# A nanobody against a nucleoid-associated protein, side chain by side chain

Our starting design is a nanobody that sits across two helical stretches of its target, a nucleoid-associated protein from Actinomycetes.

Here is the target: MTDPYAVPDMDELLAQVRKQTEEVQRIQRTVEAMEIKAHSRQNEVTVTLRGDGRFTSIDIDPRAIREYDARNLSEIVLEAVNAGLQKLAEASSAKFAPVIAAAKDV

And here is the starting binder: QLQLVETGGGLVKPGGSLRLSCVVSGFSISGSVMAWVRQAPGKELEWVSSIVVFNGAAYYEDSVKGRFTISTDNAKNTLYLQMSSLKPEDTAVYYCARLNVATLKYDYWGQGTQVTVSS

Modelled complex:
């Protein structure tokens, strides 16, 4: 095939870089297409977000509206939002897991 | 011409800090998975840290978690390793490298920079 001592073909090297970039982008698009649901610890509030980090709904149990004042309910909403962000981080990490496993095997 | 050049190594006392830099030319790191790999005297290569550059997700070998931080400056096409609380066991040549995500193998390596942690 190619001589191991030859100067690399620039067109071939650029093609390899584009292919790697496209594969990373493909994985990222898979992450961005995900839908994540998360909730506060007592399920008072449920949030839905997309893999790109955009929240699409917040659902509040009507009993929570009757039971909690605005300050407490805001804290419960924050709890659900942070749970959603944690789940997104974990799901994104899972999609890259084979790449990271390969990186560790030097 | 593809090139990775590490700098920032040196002699430091235990507990000290260093920041390694890897300046990349010939490709953009922003679309890459980049890594730091080290080799201690007489030892095998050891993976230290990786970053998925476009989203900033960083991963660390257990012995360096909490002490080392991998980061990038995409405008300068540069990868960094901030090392803190250095121990004699961290003495090694540190390489930056790119993981080829299609083949799952490292395809480009820098020449390495020596880090020596000694009292």
């Amino acid at each position: 095939m190619t001589d191991p001592y030859a100067v690399p073909d620039m067109d071939e090297l650029l093609a390899q870089v584009r292919k790697q970039t496209e594969e990373v982008q493909r994985i990222q698009r898979t992450v961005e297409a995900m839908e994540i649901k998360a909730h506060s610890r007592q399920n008072e509030v449920t949030v839905t977000l997309r893999g790109d980090g955009r929240f699409t709904s917040i659902d509040i149990d009507p009993r929570a509206i009757r039971e909690y004042d605005a300050r407490n309910l805001s804290e419960i909403v924050l709890e659900a939002v942070n749970a959603g962000l944690q789940k997104l981080a974990e799901a994104s990490s899972a999609k890259f897991a084979p790449v990271i496993a390969a990186a560790k095997d030097v | 011409q593809l090139q990775l050049v590490e700098t920032g190594g040196g002699l430091v006392k235990p507990g000290g800090s260093l920041r390694l830099s890897c300046v990349v030319s010939g490709f953009s790191i922003s679309g890459s998975v980049m890594a730091w790999v080290r080799q201690a005297p007489g030892k095998e290569l050891e993976w230290v840290s990786s970053i998925v550059v476009f989203n900033g997700a960083a991963y660390y070998e257990d012995s360096v978690k909490g002490r080392f931080t991998i980061s990038t400056d995409n405008a300068k096409n540069t990868l960094y390793l901030q090392m803190s609380s250095l121990k004699p066991e961290d003495t090694a040549v540190y390489y930056c490298a790119r993981l080829n995500v299609a083949t799952l193998k490292y395809d480009y390596w820098g020449q390495g920079t020596q880090v020596t942690v000694s009292s």

The complexes we look at are computed models, so every binding outcome is a prediction, not a measurement. Numbering runs sequentially along each chain, with no antibody scheme.

The binder's CDR3 loop bridges the two stretches, touching target Lys19 to Val24 on one side and target Val99 to Val106 on the other. CDR1 meets target Val17 and Val99, CDR2 covers target Phe96 and Ile100, and the framework cradles the target's tail. We compare each mutant with the parent sequence, meaning the best design so far.

## Phe54→Tyr

We begin in CDR2, where binder Phe54 rests against target Val24, Gln28 and Phe96. Phe54→Tyr is predicted to be a wash. The tyrosine keeps only target Gln28, which suggests the other contacts are dispensable for this ring. We keep phenylalanine.

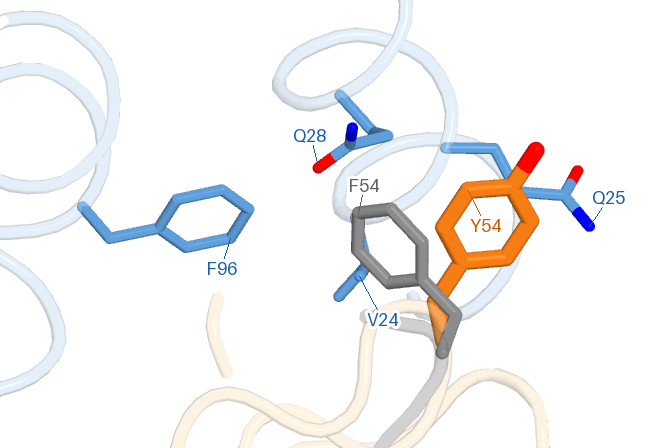
Phe54→Tyr, with the old side chain gray, the new one orange, and target Val24, Gln25, Gln28 and Phe96 blue. Each close-up shows one of several predicted models, with close polar atoms joined by dashes; some don't hold up in repeat predictions, and the text doesn't count them.

## Leu104→Phe and Tyr106→Val

In CDR3, binder Leu104 touches target Val99 and Ala102. Binder Tyr106 lies against target Ala103 and Val106 and hydrogen-bonds to that alanine's backbone. With Leu104→Phe and Tyr106→Val in place, the binder is predicted to underperform the parent sequence. No reliable pose emerges. Valine cannot make tyrosine's hydrogen bond, and phenylalanine may crowd its site, but we cannot separate the two effects.

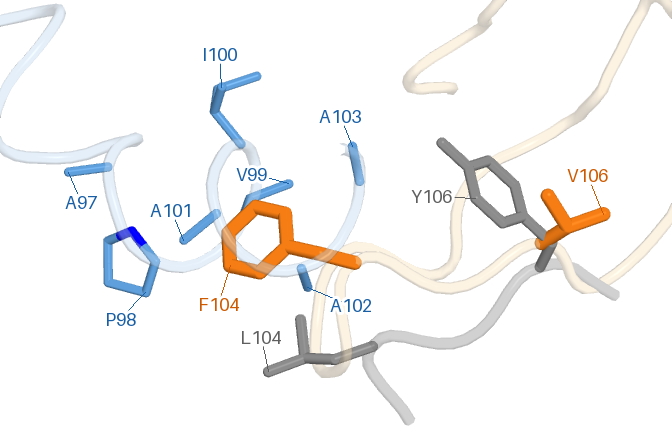
Leu104→Phe and Tyr106→Val, overlaid on the parent's pose beside target Ala97 through Ala103.

## Phe27→Tyr

Binder Phe27, in CDR1, leans on target Val17. After Phe27→Tyr, we expect about the same affinity as the parent sequence. The ring keeps its contact, and binder Val101 gains a backbone hydrogen bond to target Gln20. The added hydroxyl apparently contributes little, and we leave it behind.

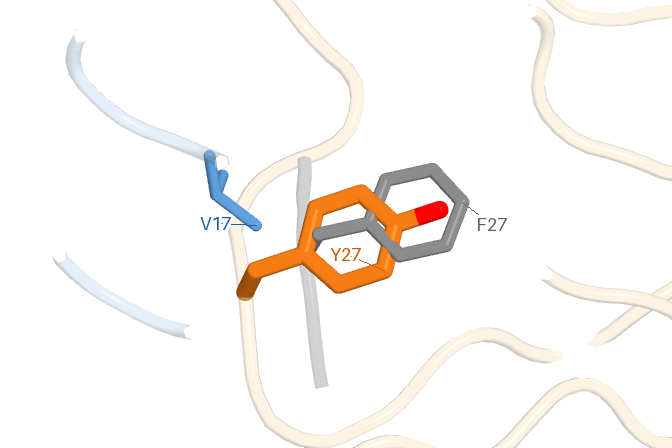
Phe27→Tyr beside target Val17.

## Gly31→Phe

Further along CDR1, Gly31 only grazes target Gln20, Thr21 and Val24. With the parent sequence as the baseline, Gly31→Phe keeps predicted affinity level. The ring reaches target Thr21 and Gln25, and binder Val101 again bonds to target Gln20. Those polar partners may offer a phenyl ring little reward. Glycine stays.

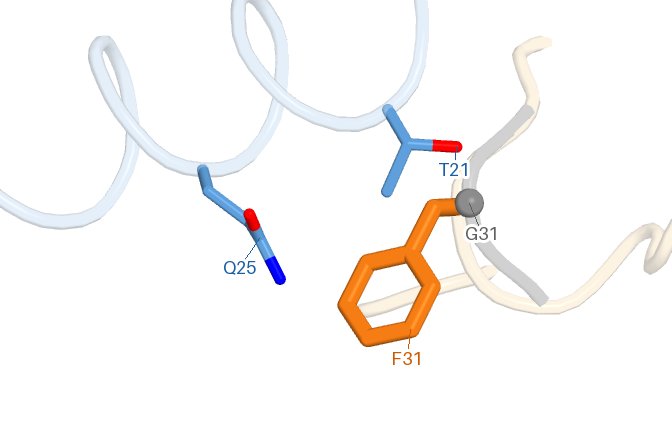
Gly31→Phe with target Thr21 and Gln25.

## Ser50→Trp

Now take Ser50 in the binder's CDR2, which just brushes target Ile100 and Ala103. Ser50→Trp is a predicted loss for binding. The mutant cannot be placed with confidence, so we have no new contacts to read. Plausibly, a space that suits serine cannot hold an indole ring.

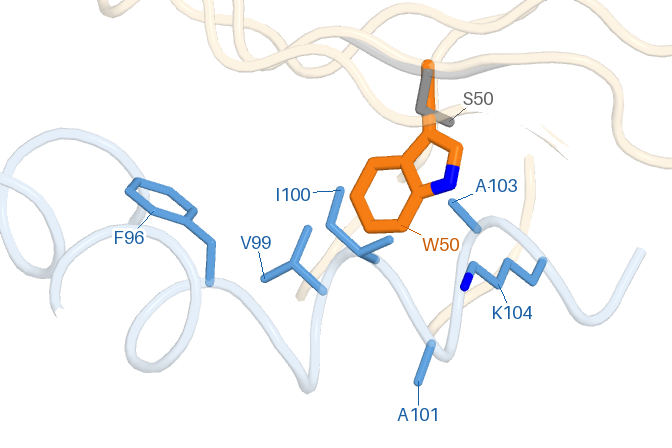
Ser50→Trp, overlaid on the parent's pose near target Phe96, Val99, Ile100, Ala103 and Lys104.

## Ala57→Asn and Ala102→Leu

Binder Ala57, in CDR2, has no lasting contact with the target, while binder Ala102, in CDR3, touches target Lys19. For Ala57→Asn with Ala102→Leu, the prediction is a probable improvement. The asparagine hydrogen-bonds to target Ser92, and the leucine spreads across target Lys19, Gln20 and Glu23, whose carbon stems can offer nonpolar surface.

Those gains seem to outweigh the hydrogen bonds to target Gln20 that binder Arg98 and Leu99 give up. Neither substitution can claim the credit alone, and both enter the parent sequence.

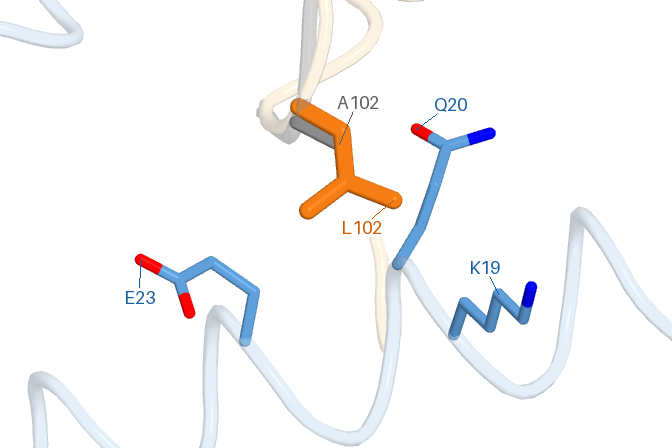
Ala102→Leu with target Lys19, Gln20 and Glu23.

## Val52→Trp

Binder Val52, in CDR2, sits against target Phe96. With Val52→Trp in place, the modelled binder underperforms the parent sequence. Tryptophan reaches target Val24, Ile27, Phe96 and Val99, yet binder Asn57 loses its hydrogen bond to target Ser92. The bulky ring may shift the loop, at a cost that the extra packing does not repay.

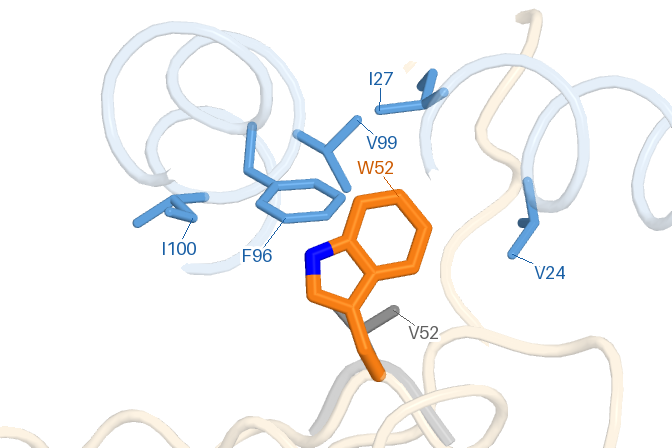
Val52→Trp among target Val24, Ile27, Phe96, Val99 and Ile100.

## Val52→Leu and Leu99→His

Here we change that same valine along with CDR3's Leu99, which touches target Val99, Ala102 and Ala103. After Val52→Leu and Leu99→His, we expect a loss in affinity relative to the parent sequence. The new leucine holds target Phe96, but the histidine retains only target Ala103, and binder Asn55 loses a hydrogen bond to target Gln28. A polar ring on a nonpolar patch is a reasonable suspect, though this pair does not isolate it.

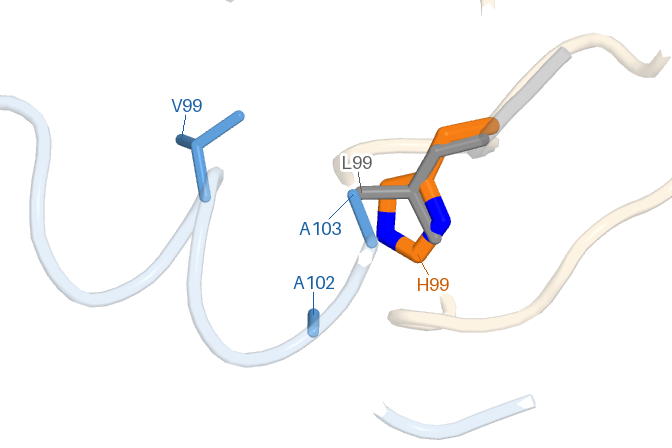
Leu99→His with target Val99, Ala102 and Ala103.

## Leu99→Ile

What about swapping binder Leu99 for its isomer, on that same patch? Against the parent sequence, Leu99→Ile keeps computed affinity at baseline. Isoleucine still covers target Val99, Ala102 and Ala103, and binder Asn100 picks up a hydrogen bond to target Gln20. The patch seems indifferent to where the side chain branches, and we retain leucine.

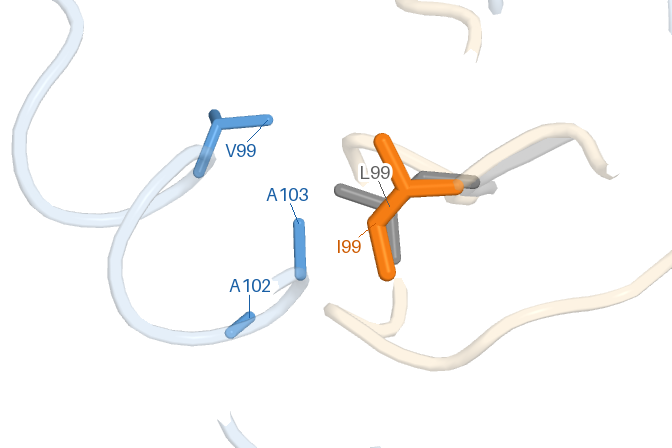
Leu99→Ile with target Val99, Ala102 and Ala103.

## Asn100→Leu and Val101→Ala

Next door, binder Asn100 touches target Gln20. Binder Val101 bonds to that glutamine through its backbone and nestles against it and target Glu23 and Val24. Asn100→Leu with Val101→Ala is a large predicted loss for binding, and no dependable pose results. Removing a polar amide while trimming its neighbour may undo the loop's fit around target Gln20, though either change could dominate.

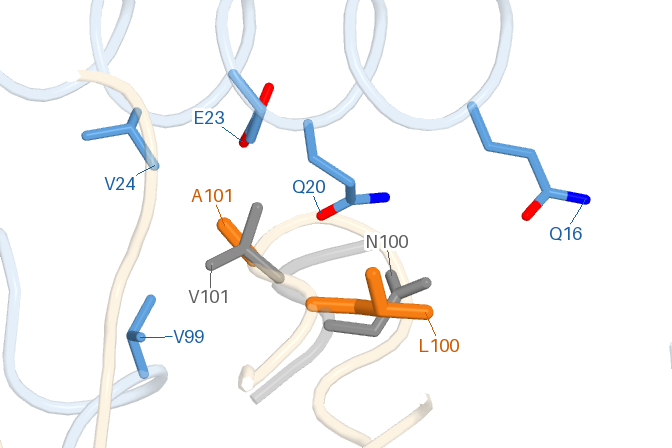
Asn100→Leu and Val101→Ala with target Gln16, Gln20, Glu23, Val24 and Val99.

## Val33→Ile

Back in CDR1, binder Val33 contacts target Val99. Val33→Ile comes out as a probable improvement in the model. Isoleucine keeps that contact, binder Val101 joins it there, and binder Arg98 regains its hydrogen bond to target Gln20, although binder Leu99 lets go of target Ala102. The extra carbon may help the neighbouring side chains settle. Ile33 joins the parent sequence.

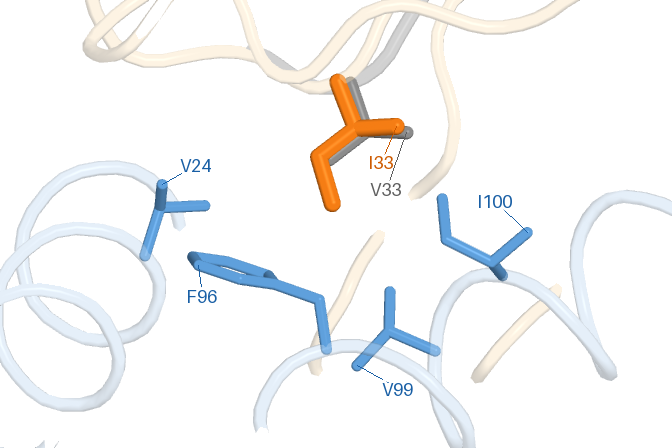
Val33→Ile with target Val24, Phe96, Val99 and Ile100.

## Gly31→Phe and Val52→Leu

Recall that binder Gly31 skims the target near Thr21, and binder Val52 meets target Phe96. With Gly31→Phe and Val52→Leu in place, the binder is predicted to match the parent sequence. The phenylalanine touches target Thr21 and Gln25, and the leucine target Phe96 and Ile100. However, binder Asn55 and Asn57 lose hydrogen bonds to target Gln28 and Ser92, respectively. Packing gains and polar losses may cancel, and neither substitution is kept.

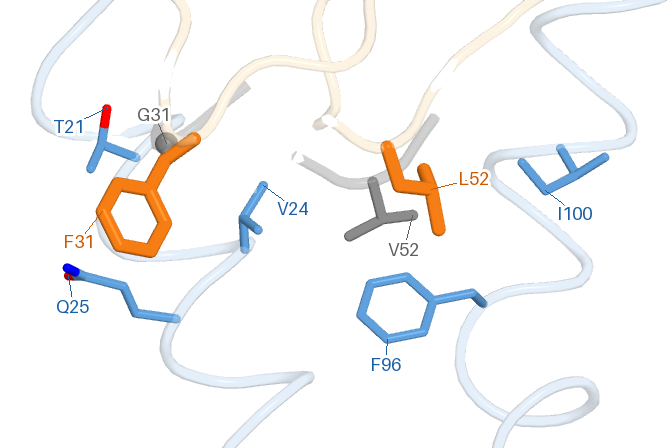
Gly31→Phe and Val52→Leu with target Thr21, Val24, Gln25, Phe96 and Ile100.

## Leu102→Tyr

Binder Leu102 lies across target Lys19, Gln20 and Glu23. After Leu102→Tyr, expected affinity falls below that of the parent sequence. Tyrosine touches the same residues and even adds a hydrogen bond to the backbone of target Lys19, so the contacts do not explain this result.

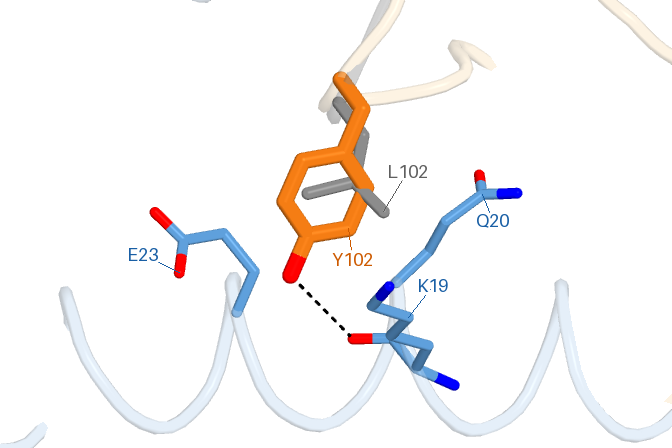
Leu102→Tyr with target Lys19, Gln20 and Glu23.

## Val52→Ile

We return to binder Val52 and its partner, target Phe96. With the parent sequence as the baseline, Val52→Ile leaves predicted affinity about where it is. Isoleucine keeps that partner and adds target Ile100. The site appears to tolerate an extra carbon without rewarding it, so valine stays.

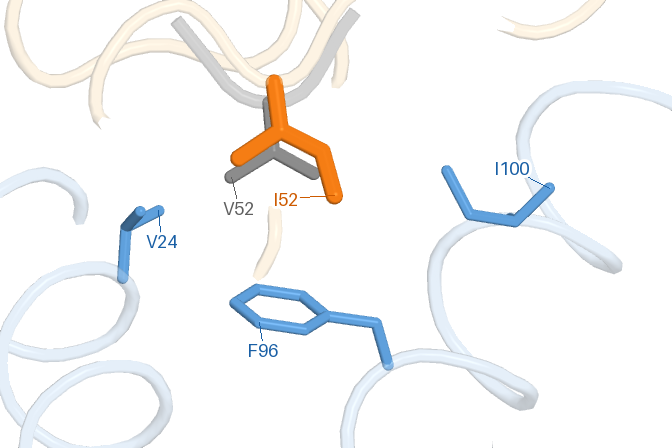
Val52→Ile with target Val24, Phe96 and Ile100.

## Asp107→Gln

Near the end of CDR3, binder Asp107 hydrogen-bonds to target Gln20. Asp107→Gln is a predicted gain for binding. The new side chain bonds to both target Gln16 and Gln20, probably because it is longer and can donate as well as accept hydrogen bonds.

The interface also shifts elsewhere. Binder Trp47 and Ser50 meet target Ile100, and binder Asn57 bonds to the backbone of target Ser92, while some packing on target Val99 and Ala103 disappears. We carry Gln107 forward.

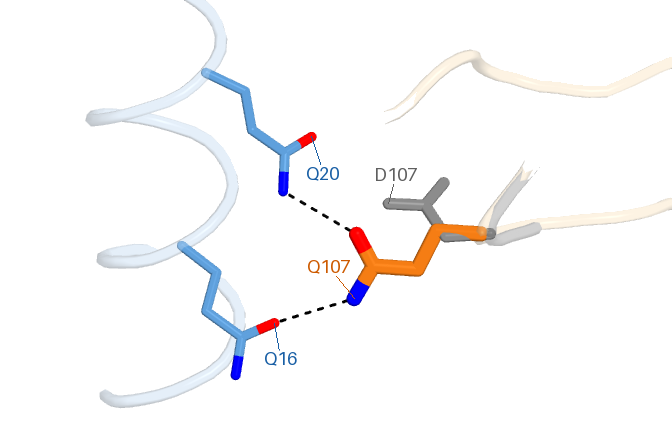
Asp107→Gln with target Gln16 and Gln20.

## Asn57→Ile

Binder Asn57 now hydrogen-bonds to both the side chain and the backbone of target Ser92. For Asn57→Ile, the prediction is a probable wash. Isoleucine rests on target Ser92 and Ser93, binder Tyr59 reaches target Phe96, and binder Tyr106 loses its bond to target Ala103. Packing seems to compensate for the missing hydrogen bonds. We stay with asparagine.

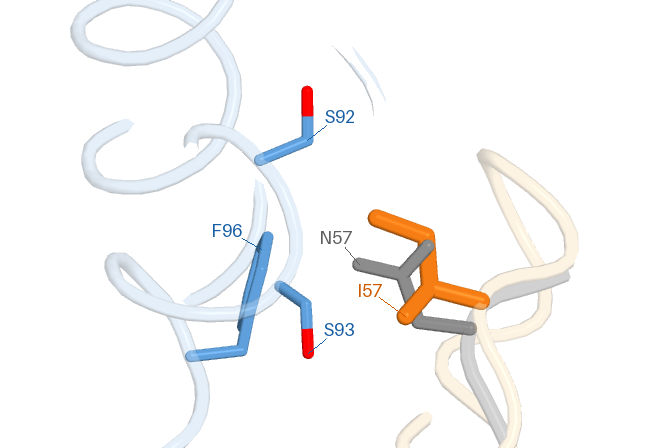
Asn57→Ile with target Ser92, Ser93 and Phe96.

## Tyr106→Ile

In the parent sequence, binder Tyr106 covers target Ala103 and Val106 and bonds to the alanine's backbone. With Tyr106→Ile in place, the binder is predicted to fall far short of that parent, and it finds no trustworthy pose. This time the position changes alone, so we can infer that tyrosine's ring, its hydroxyl or both help secure the target's tail.

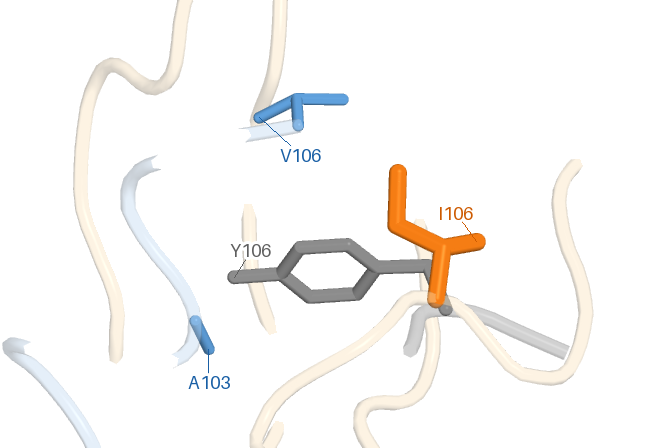
Tyr106→Ile, overlaid on the parent's pose beside target Ala103 and Val106.

## Ser50→Arg

Binder Ser50 now sits against target Ile100. After Ser50→Arg, we expect a large loss in affinity relative to the parent sequence. The placement is too uncertain to give contacts. As with tryptophan, crowding is a likely cause, and arginine would also bring a charge up to a nonpolar surface near target Lys104.

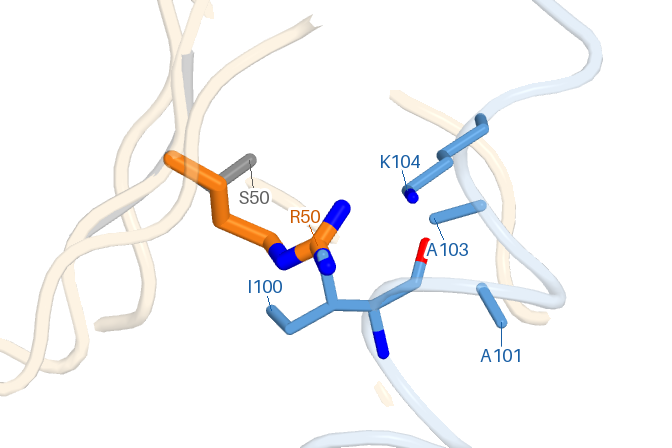
Ser50→Arg, overlaid on the parent's pose near target Ile100, Ala101, Ala103 and Lys104.

## Val33→Ile, Ala57→Asn, Ala102→Leu and Asp107→Gln together

Our best design overall carries these four substitutions. It is predicted to bind far better than the starting design, and its interface is modelled with confidence.

Here is its sequence: QLQLVETGGGLVKPGGSLRLSCVVSGFSISGSIMAWVRQAPGKELEWVSSIVVFNGNAYYEDSVKGRFTISTDNAKNTLYLQMSSLKPEDTAVYYCARLNVLTLKYQYWGQGTQVTVSS

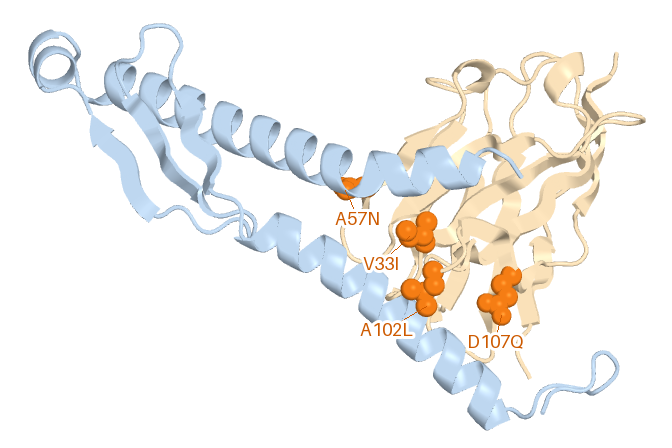
The whole final complex, with the target pale blue, the binder pale orange, and side chains that differ from the start as orange spheres.

So what does this target want from a binder? Around target Gln16 and Gln20, the predictions favor hydrogen-bonding partners, binder Arg98 and Gln107, with Asn100, Val101 and Leu102 packed alongside. On the nonpolar face from target Phe96 to Ala103, they favor moderate aliphatic side chains: valine or isoleucine at binder position 52, and leucine or isoleucine at 99. Between the two helical stretches, they prefer isoleucine to valine at binder position 33.

At the target's tail, they favor keeping binder Tyr106, which shares target Val106 with framework residues Val37, Leu45 and Trp109. Binder position 57 can meet target Ser92 through either hydrogen bonds or packing, and positions 27, 31 and 54 gain nothing from the aromatic substitutions tried.

The predictions argue against large side chains at binder position 50, tryptophan at 52, tyrosine at 102 and a branched aliphatic residue at 106. They also disfavor the paired changes at 100 and 101 and, less certainly, histidine at 99. Added contacts alone are a poor guide here, and the favored designs make modest extensions while preserving the fit around the target's glutamines and its tail.